Student: The target is a gas vesicle protein, with this sequence: MIVPNKVTSLDDSVIGKICHLIVEDVEEIAVSELLDLRLKKFVDIGEFILALDVLYSLGRIELDVKRELVRYVD

The starting minibinder is: NSDVLAKYIIIFIIHMPKKIRKAIKEFEENGGDSEEELLKAIKEAVVEAADEFEEFLEEQVENGEMSEDDLEIMKNAIADVVERVLAAQ

Predicted structure:
């Protein structure tokens, strides 16, 4: 993925917030559950999407389209 | 609605990098080697991908799969993401 190097030049407030999308002690979580649980930590849903995209680009999560899941990569 | 938004968030995140990679491949296949022209091609691909995705969302509203309120939320979110990507160097 080419995007990871550009993440470091994006809005620093988003980088400080990506940790809110990491839920401890689970291997996977539904995106809808993650929204319900953590959206309030973000200014808006666009910031949530960008933070999630950062994690995906860094290879820290996988996305399952059919099951609508985030899967955490160790 | 979190369930509806979640579906489209995932689709957007997976498809945007595919459009970017396709644009890079086409640029290189056409003999391009300028970094400035490559960046321009990537930015154009991002805008095109966002426009295509918004058209897809509008179809979801017409088909009854998505509310007008959810469409507006997603369009605003996509615009924010695109703006941040276009500002990156």
């Amino acid at each position: 993925m080419i995007v990871p190097n550009k993440v470091t030049s994006l809005d620093d407030s988003v980088i400080g917030k990506i940790c809110h999308l990491i839920v401890e002690d689970v291997e996977e979580i539904a995106v809808s559950e993650l929204l319900d649980l953590r959206l309030k930590k973000f200014v808006d849903i666009g910031e949530f999407i960008l933070a999630l995209d950062v994690l995906y680009s860094l290879g820290r999560i996988e996305l399952d389209v059919k099951r609508e899941l985030v899967r955490y990569v160790d | 609605n979190s369930d509806v938004l979640a579906k489209y968030i995932i689709i957007f995140i997976i498809h945007m990098p595919k459009k970017i990679r396709k644009a890079i491949k086409e640029f290189e296949e056409n003999g391009g080697d300028s970094e400035e022209e490559l960046l321009k091609a990537i930015k154009e691909a991002v805008v095109e991908a966002a426009d295509e995705f918004e058209e897809f969302l509008e179809e979801q509203v017409e088909n009854g799969e998505m509310s007008e309120d959810d469409l507006e939320i997603m369009k605003n979110a996509i615009a924010d993401v695109v703006e941040r990507v276009l500002a990156a160097q």

All structures and outcomes here are model predictions, and none has been tested experimentally.

Is the V81M variant an improvement over the starting design for binding the target?

Tutor: No, it's predicted to be on par. Val81, in the binder's third helix, rests against the target's Ile49. The longer methionine reaches the target's Gly46 and Leu50 instead, and binder Asp80 comes up against target Asp44. One nonpolar contact seems to be traded for others of similar worth, so the starting design remains the current lead.

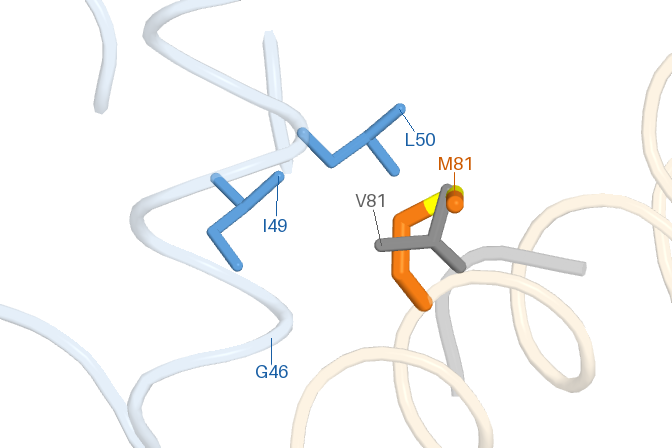
V81M near target Gly46, Ile49 and Leu50, with the old side chain in gray, the new one in orange and the target's residues in blue. In every panel, a dashed line is a polar contact in that particular model; the text counts only contacts that most of the models share.

Student: Would I14M/I73V be a step backward for this binder?

Tutor: No, the prediction is more like standing still. In the binder's first helix, Met14 keeps the contact that isoleucine makes with target Leu63 and adds Tyr56 and Val65, while binder Ile13 picks up target Asp53. In the third helix, the shorter Val73 only grazes target Ile45, which Ile73 sits against. The effects may cancel, or both may be small.

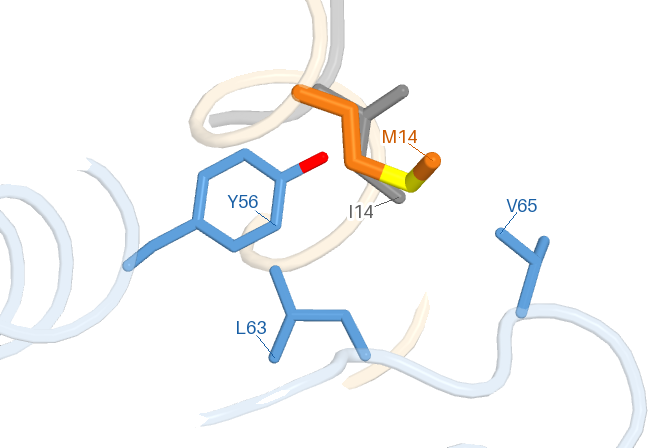
I14M beside target Tyr56, Leu63 and Val65.

Student: Tell me if I14K compromises binding.

Tutor: No, predicted binding is intact. Lysine lies along target Leu63 and Val65 and donates a hydrogen bond to the Leu63 backbone, and binder Ile13 again meets target Asp53. Lysine's long hydrocarbon stem probably stands in for isoleucine, but the extra contacts bring no advantage and the edit isn't kept.

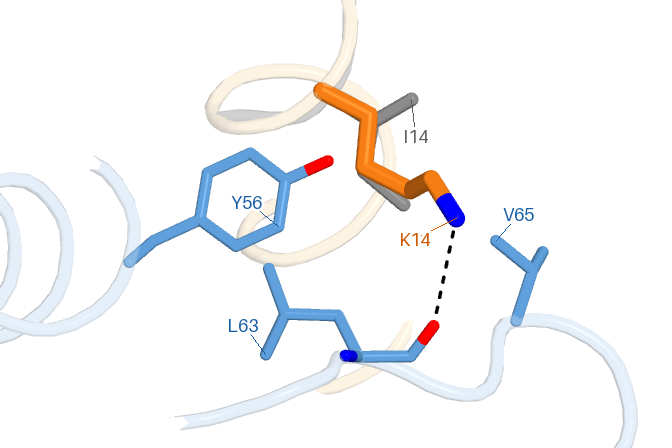
I14K with target Tyr56, Leu63 and Val65.

Student: Is F12M expected to increase the affinity of the binder for the target?

Tutor: No; no change is expected. Phe12, in the binder's first helix, only skims target Ile49. Flexible methionine settles against it more closely, and binder Ile13 gains target Asp53, but exchanging these two hydrophobic side chains seems to matter little.

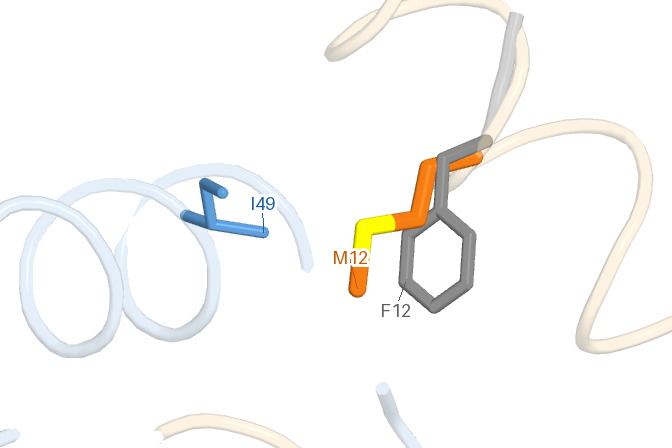
F12M next to target Ile49.

Student: Is the S2L variant an improvement over the current lead?

Tutor: No, the two are modelled as on par. Ser2, at the start of the binder's first helix, touches target Ser32 and hydrogen bonds to Asp36. Leucine gives up that bond and leans on the target's Leu35 and Asp36, so added nonpolar contact may offset the polar loss.

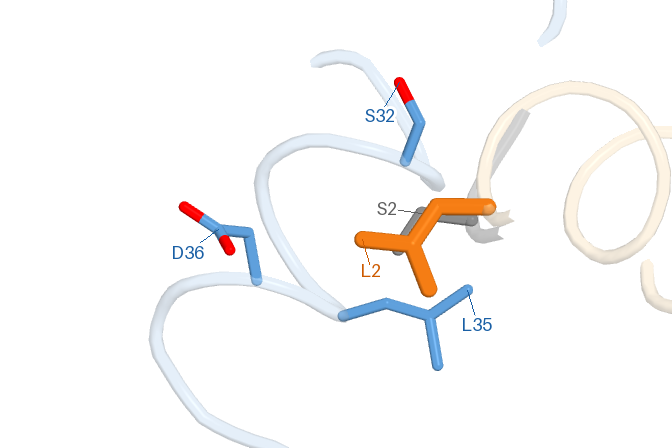
S2L among target Ser32, Leu35 and Asp36.

Student: Would D80S be a step backward for this binder?

Tutor: No, it's predicted to be a large step forward. Asp80, in the binder's third helix, holds a negative charge close to the target's negative Asp44. Serine is neutral, and its hydroxyl forms a hydrogen bond with that same aspartate. The likely reason for the gain is that a repulsion becomes an attraction. The D80S design is now the current lead.

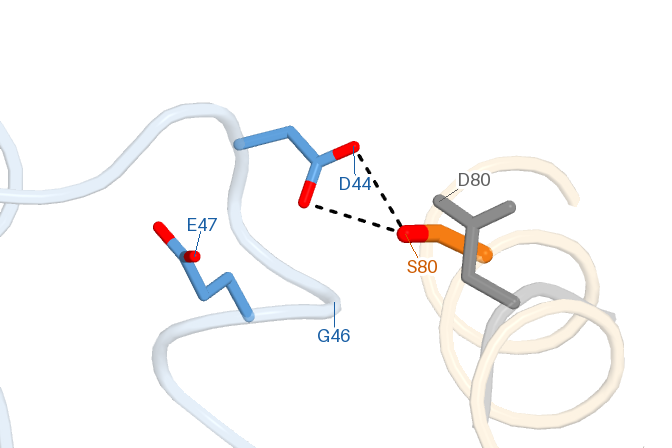
D80S with target Asp44, Gly46 and Glu47.

Student: Tell me if adding I9M/R84Y compromises binding.

Tutor: Yes, predicted binding is compromised. In the binder's first helix, Ile9 touches target Ile49, and methionine extends to Leu35 and Phe48 as well. In the third helix, Arg84 lies against target Glu47 and Leu50 and forms a salt bridge with the glutamate, whereas tyrosine retains only Leu50. The lost charge pair or a poorer fit of either new side chain could be responsible. Neither edit is kept.

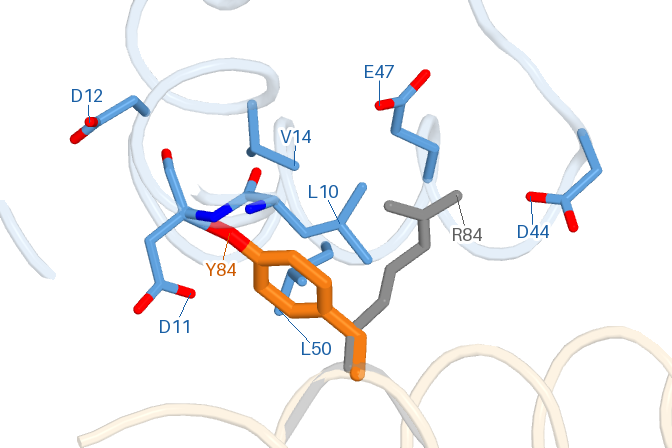
R84Y with nearby target residues, including Asp11, Glu47 and Leu50.

Student: Is F12Y/A77L expected to increase affinity for the target?

Tutor: No; a large decrease is expected. In the current lead, binder Phe12 contacts target Ile49, and Ala77 in the third helix sits against target Ile45. The variant has no reliably predicted bound arrangement, so there are no new contacts to read. Leucine may be too bulky for alanine's space, or tyrosine's hydroxyl may suit the nonpolar surface poorly.

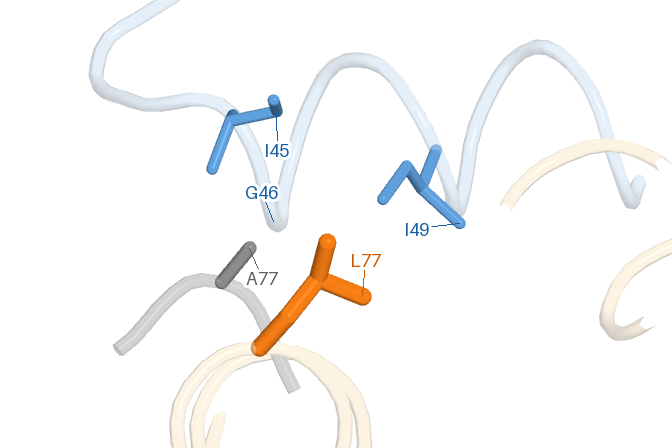
A77L with target Ile45, Gly46 and Ile49.

Student: Is the I11L variant an improvement over the current lead?

Tutor: No, it's computed to be on par. Ile11, in the binder's first helix, makes no consistent contact with the target. Leucine just brushes target Val65, while binder Ile14 loses touch with target Leu63. This looks like a minor reshuffle at the interface's edge, and the current lead still carries only D80S.

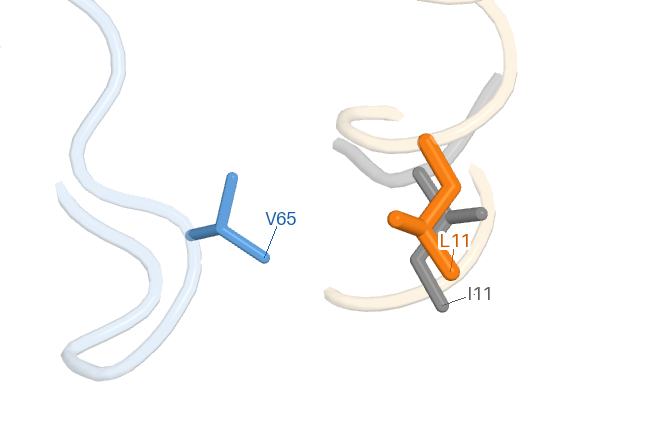
I11L near target Val65.

Student: Would I11L/P17Q be a step backward?

Tutor: No, a large step forward is predicted. Pro17, in the binder's first helix, makes only glancing contact with target Asp53 and Tyr56. Glutamine lies against both and hydrogen bonds to Asp53. Binder Met16 also reaches Asp53 and Leu11 meets target Val65, though binder Ile14 loses target Leu63.

Since I11L alone changes little, the gain probably comes from P17Q, perhaps with help from the leucine. Glutamine offers the carboxylate a donor that proline lacks, and it generally suits a helix better. Both edits join D80S in the current lead.

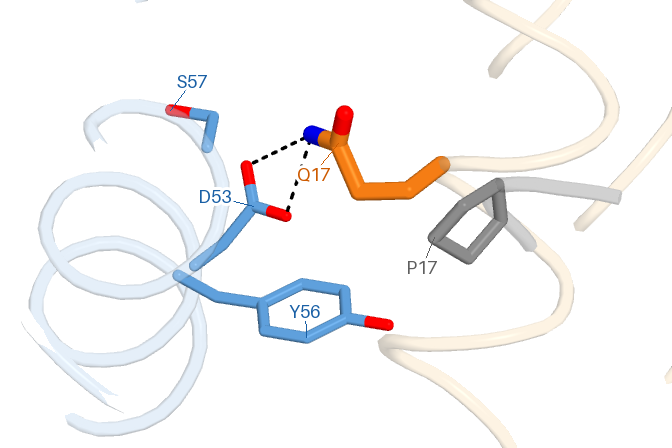
P17Q beside target Asp53, Tyr56 and Ser57.

Student: Tell me if Q17I/R84Q compromises binding.

Tutor: Yes, binding is predicted to be badly compromised. Binder Ile17 keeps target Tyr56 but cannot make glutamine's hydrogen bond to Asp53. Binder Gln84 keeps target Leu50 but loses the salt bridges that arginine makes to Asp11 and Glu47 in the current lead. Binder Ile13 and Met16 also part from target Tyr56 and Asp53, respectively. Removing partners for the target's acidic groups is a plausible cause, though this design can't divide the blame between the edits.

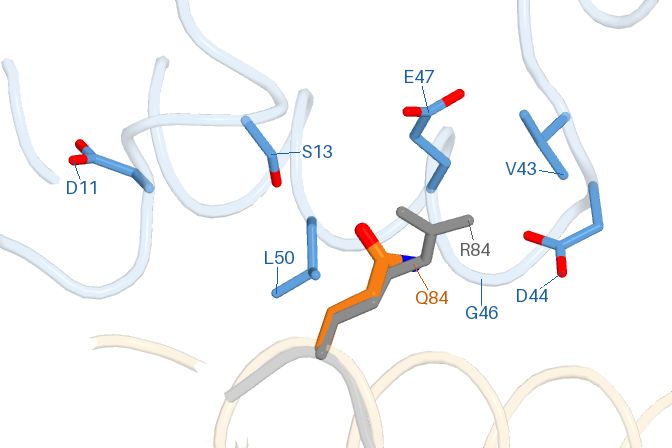
R84Q with target residues including Asp11, Glu47 and Leu50.

Student: Is V81I expected to increase the binder's affinity?

Tutor: No; it's expected to stay about the same. Isoleucine keeps valine's contacts with target Gly46 and Ile49 and adds Leu50. Binder Met16 and Ile20 reach target Leu10, and binder Arg84 gains a salt bridge with target Asp44. The contacts don't explain why these additions bring no benefit. Val81 stays.

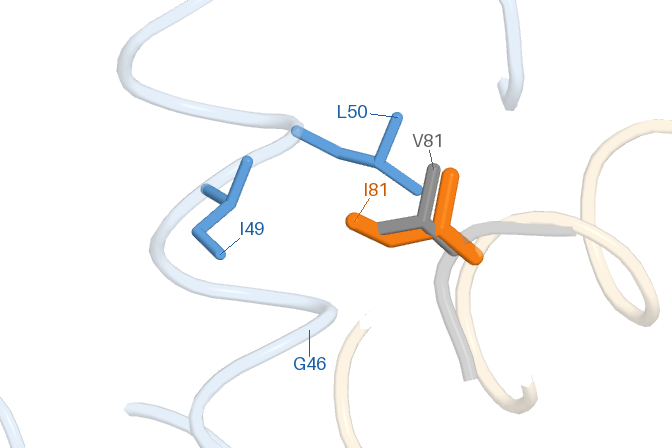
V81I against target Gly46, Ile49 and Leu50.

Student: Is the A6W/I73F variant an improvement over the current lead?

Tutor: No, it's a large predicted step backward. Ala6, in the binder's first helix, nestles against target Val31 and Ser32. Tryptophan also spreads to the target's Leu35, Ile45 and Glu68, while binder Phe73 presses on Ile45, which Ile73 hardly reaches. Binder Lys7 gains target Val65 and Glu68, and binder Gln17 gains target Ser57.

However, binder Ser2 and Asp3 lose their hydrogen bonds to target Asp36 and Ser32, and Ser2 no longer touches Ser32. One or both aromatic rings may wedge the start of the helix away from the target, despite the broader contact.

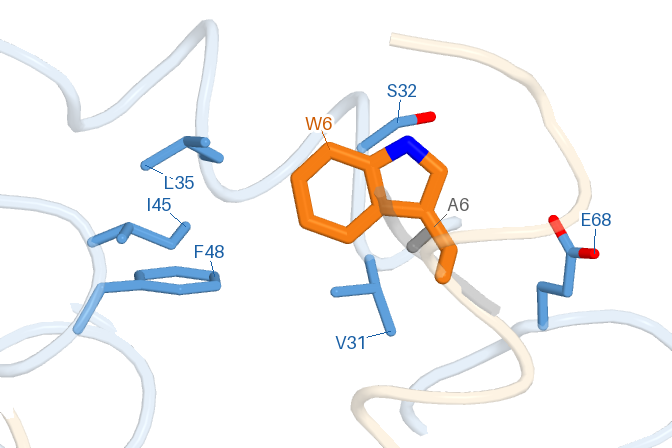
A6W amid target Val31, Ser32, Leu35, Ile45, Phe48 and Glu68.

Student: Would R84M be a step backward for this binder?

Tutor: No, in the predictions it amounts to standing still. Methionine loses arginine's salt bridges to target Asp11 and Glu47, but still lies along Glu47 and Leu50 and adds Gly46. The charge therefore seems dispensable when a hydrophobic side chain covers that surface. This suggests that lost salt bridges alone don't explain the designs containing R84Y or R84Q.

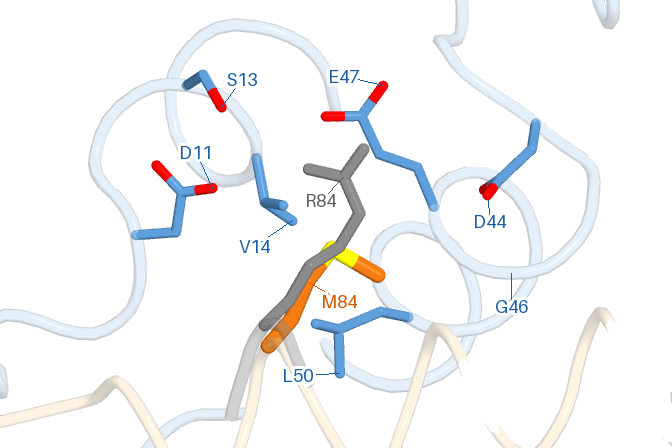
R84M with target residues including Asp11, Gly46, Glu47 and Leu50.

Student: Tell me if I9R/I13F compromises binding.

Tutor: Yes, severely, according to the prediction. Binder Ile9 rests on target Leu35 and Ile49, and binder Ile13 sits among target Ile49, Leu52, Asp53, Tyr56 and Leu63. The variant can't be placed on the target with any confidence. Arginine may bury a charge in a hydrophobic patch, and phenylalanine may overfill a closely surrounded site, but their effects aren't separated here.

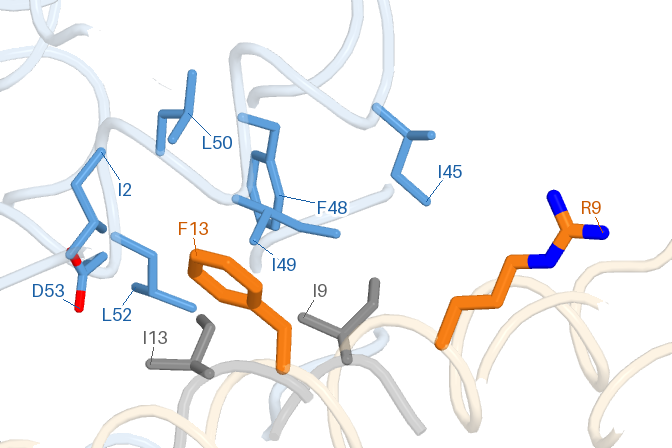
I9R/I13F with target residues including Ile45, Ile49, Leu52 and Asp53.

Student: Is A6G/R84I expected to increase affinity?

Tutor: No; no real change is expected. Without alanine's methyl group, binder Gly6 leaves target Ser32 and only grazes Val31 and Glu68. Binder Ser2 lets go of target Ser32 and Asp36, binder Ile9 shifts from target Leu35 to Val31, and binder Lys7 gains target Glu68. Like methionine, binder Ile84 covers target Glu47 and Leu50 without salt bridges. The Ser2 hydrogen bond again looks expendable, so its loss is unlikely to be the whole story in A6W/I73F.

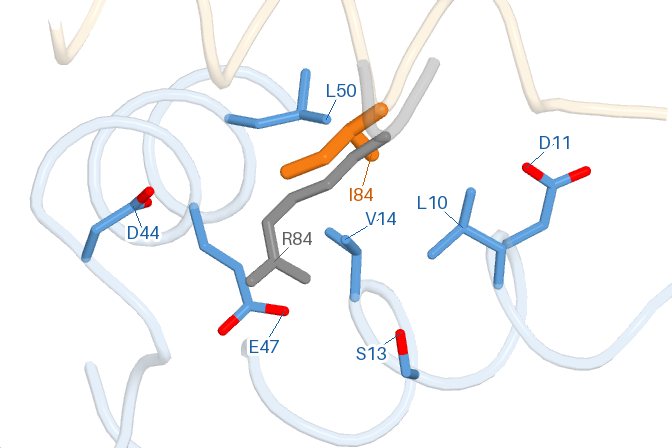
R84I with target residues including Asp11, Glu47 and Leu50.

Student: Is the I9E/I13Q variant an improvement over the current lead?

Tutor: No, it's modelled as a big step backward, with no dependable bound structure. Both binder isoleucines normally cover the hydrophobic patch around target Ile49. Glutamate and glutamine are costly to remove from water, and glutamate also brings negative charge toward an acidic target. Either edit, or both, could undo the core of the interface.

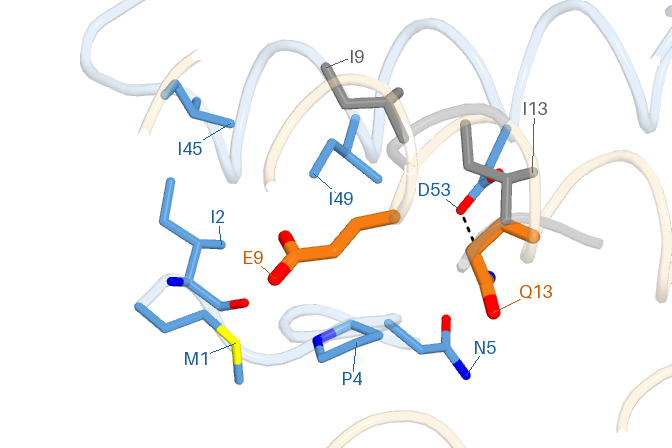
I9E/I13Q with target residues including Ile45, Ile49 and Asp53.

Student: Would S80N be a step backward?

Tutor: No, predicted binding more or less stands still. Asparagine preserves serine's hydrogen bond to target Asp44 and fits against that residue, while binder Arg84 switches a salt bridge from target Glu47 to Asp44. Either neutral donor appears to serve, and Ser80 is retained.

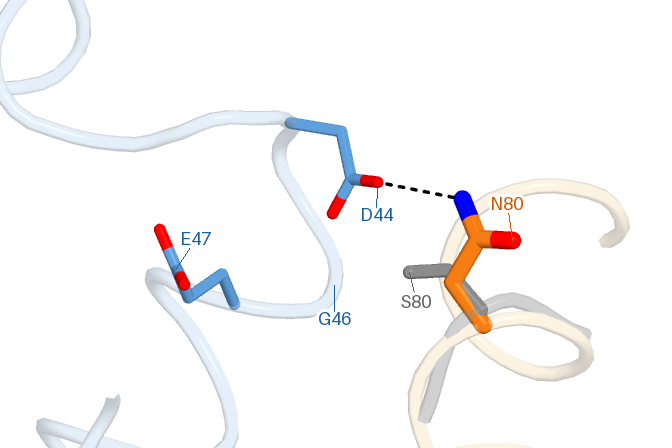
S80N beside target Asp44, Gly46 and Glu47.

Student: Which design is best overall?

Tutor: The current lead, I11L/P17Q/D80S, which is predicted to bind far better than the start and has a confidently modelled interface. Its sequence is: NSDVLAKYIILFIIHMQKKIRKAIKEFEENGGDSEEELLKAIKEAVVEAADEFEEFLEEQVENGEMSEDDLEIMKNAIASVVERVLAAQ

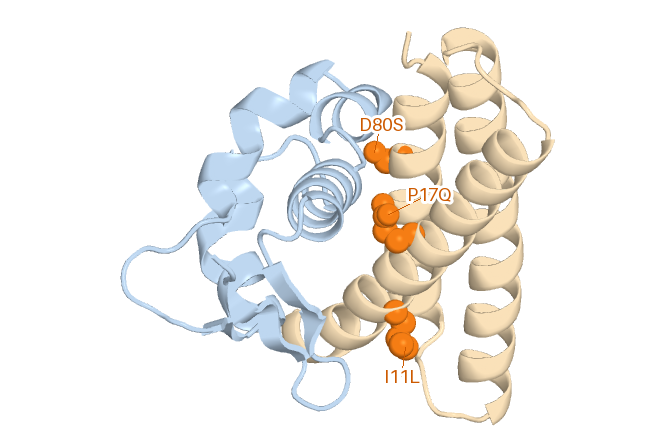
The final complex, with the target in pale blue, the binder in pale orange and the side chains changed by I11L/P17Q/D80S as orange spheres.

Student: What does this target want from a binder?

Tutor: The predictions favor a hydrophobic center flanked by neutral hydrogen bond donors. Binder Ile9 and Ile13 cover the target's Leu35, Ile49, Leu52, Tyr56 and Leu63, supported by binder Ile10, Ala77 and Val81. On one side, binder position 80 does well with serine or asparagine facing target Asp44. On the other, glutamine at position 17, seen together with Leu11, engages target Asp53 and Tyr56.

Other binder positions are more forgiving. Position 14 accepts isoleucine, methionine or lysine, position 81 accepts valine, isoleucine or methionine, and position 84 accepts arginine, methionine or isoleucine. Extra contacts at these sites don't raise predicted affinity.

The clearest thing to avoid is negative charge beside target Asp44. With less certainty, because the edits come in pairs, the predictions also disfavor charge at binder position 9, an aromatic or polar residue at 13, loss of the donor at 17, and added bulk at Ala6 or Ala77, where a small side chain already meets the target.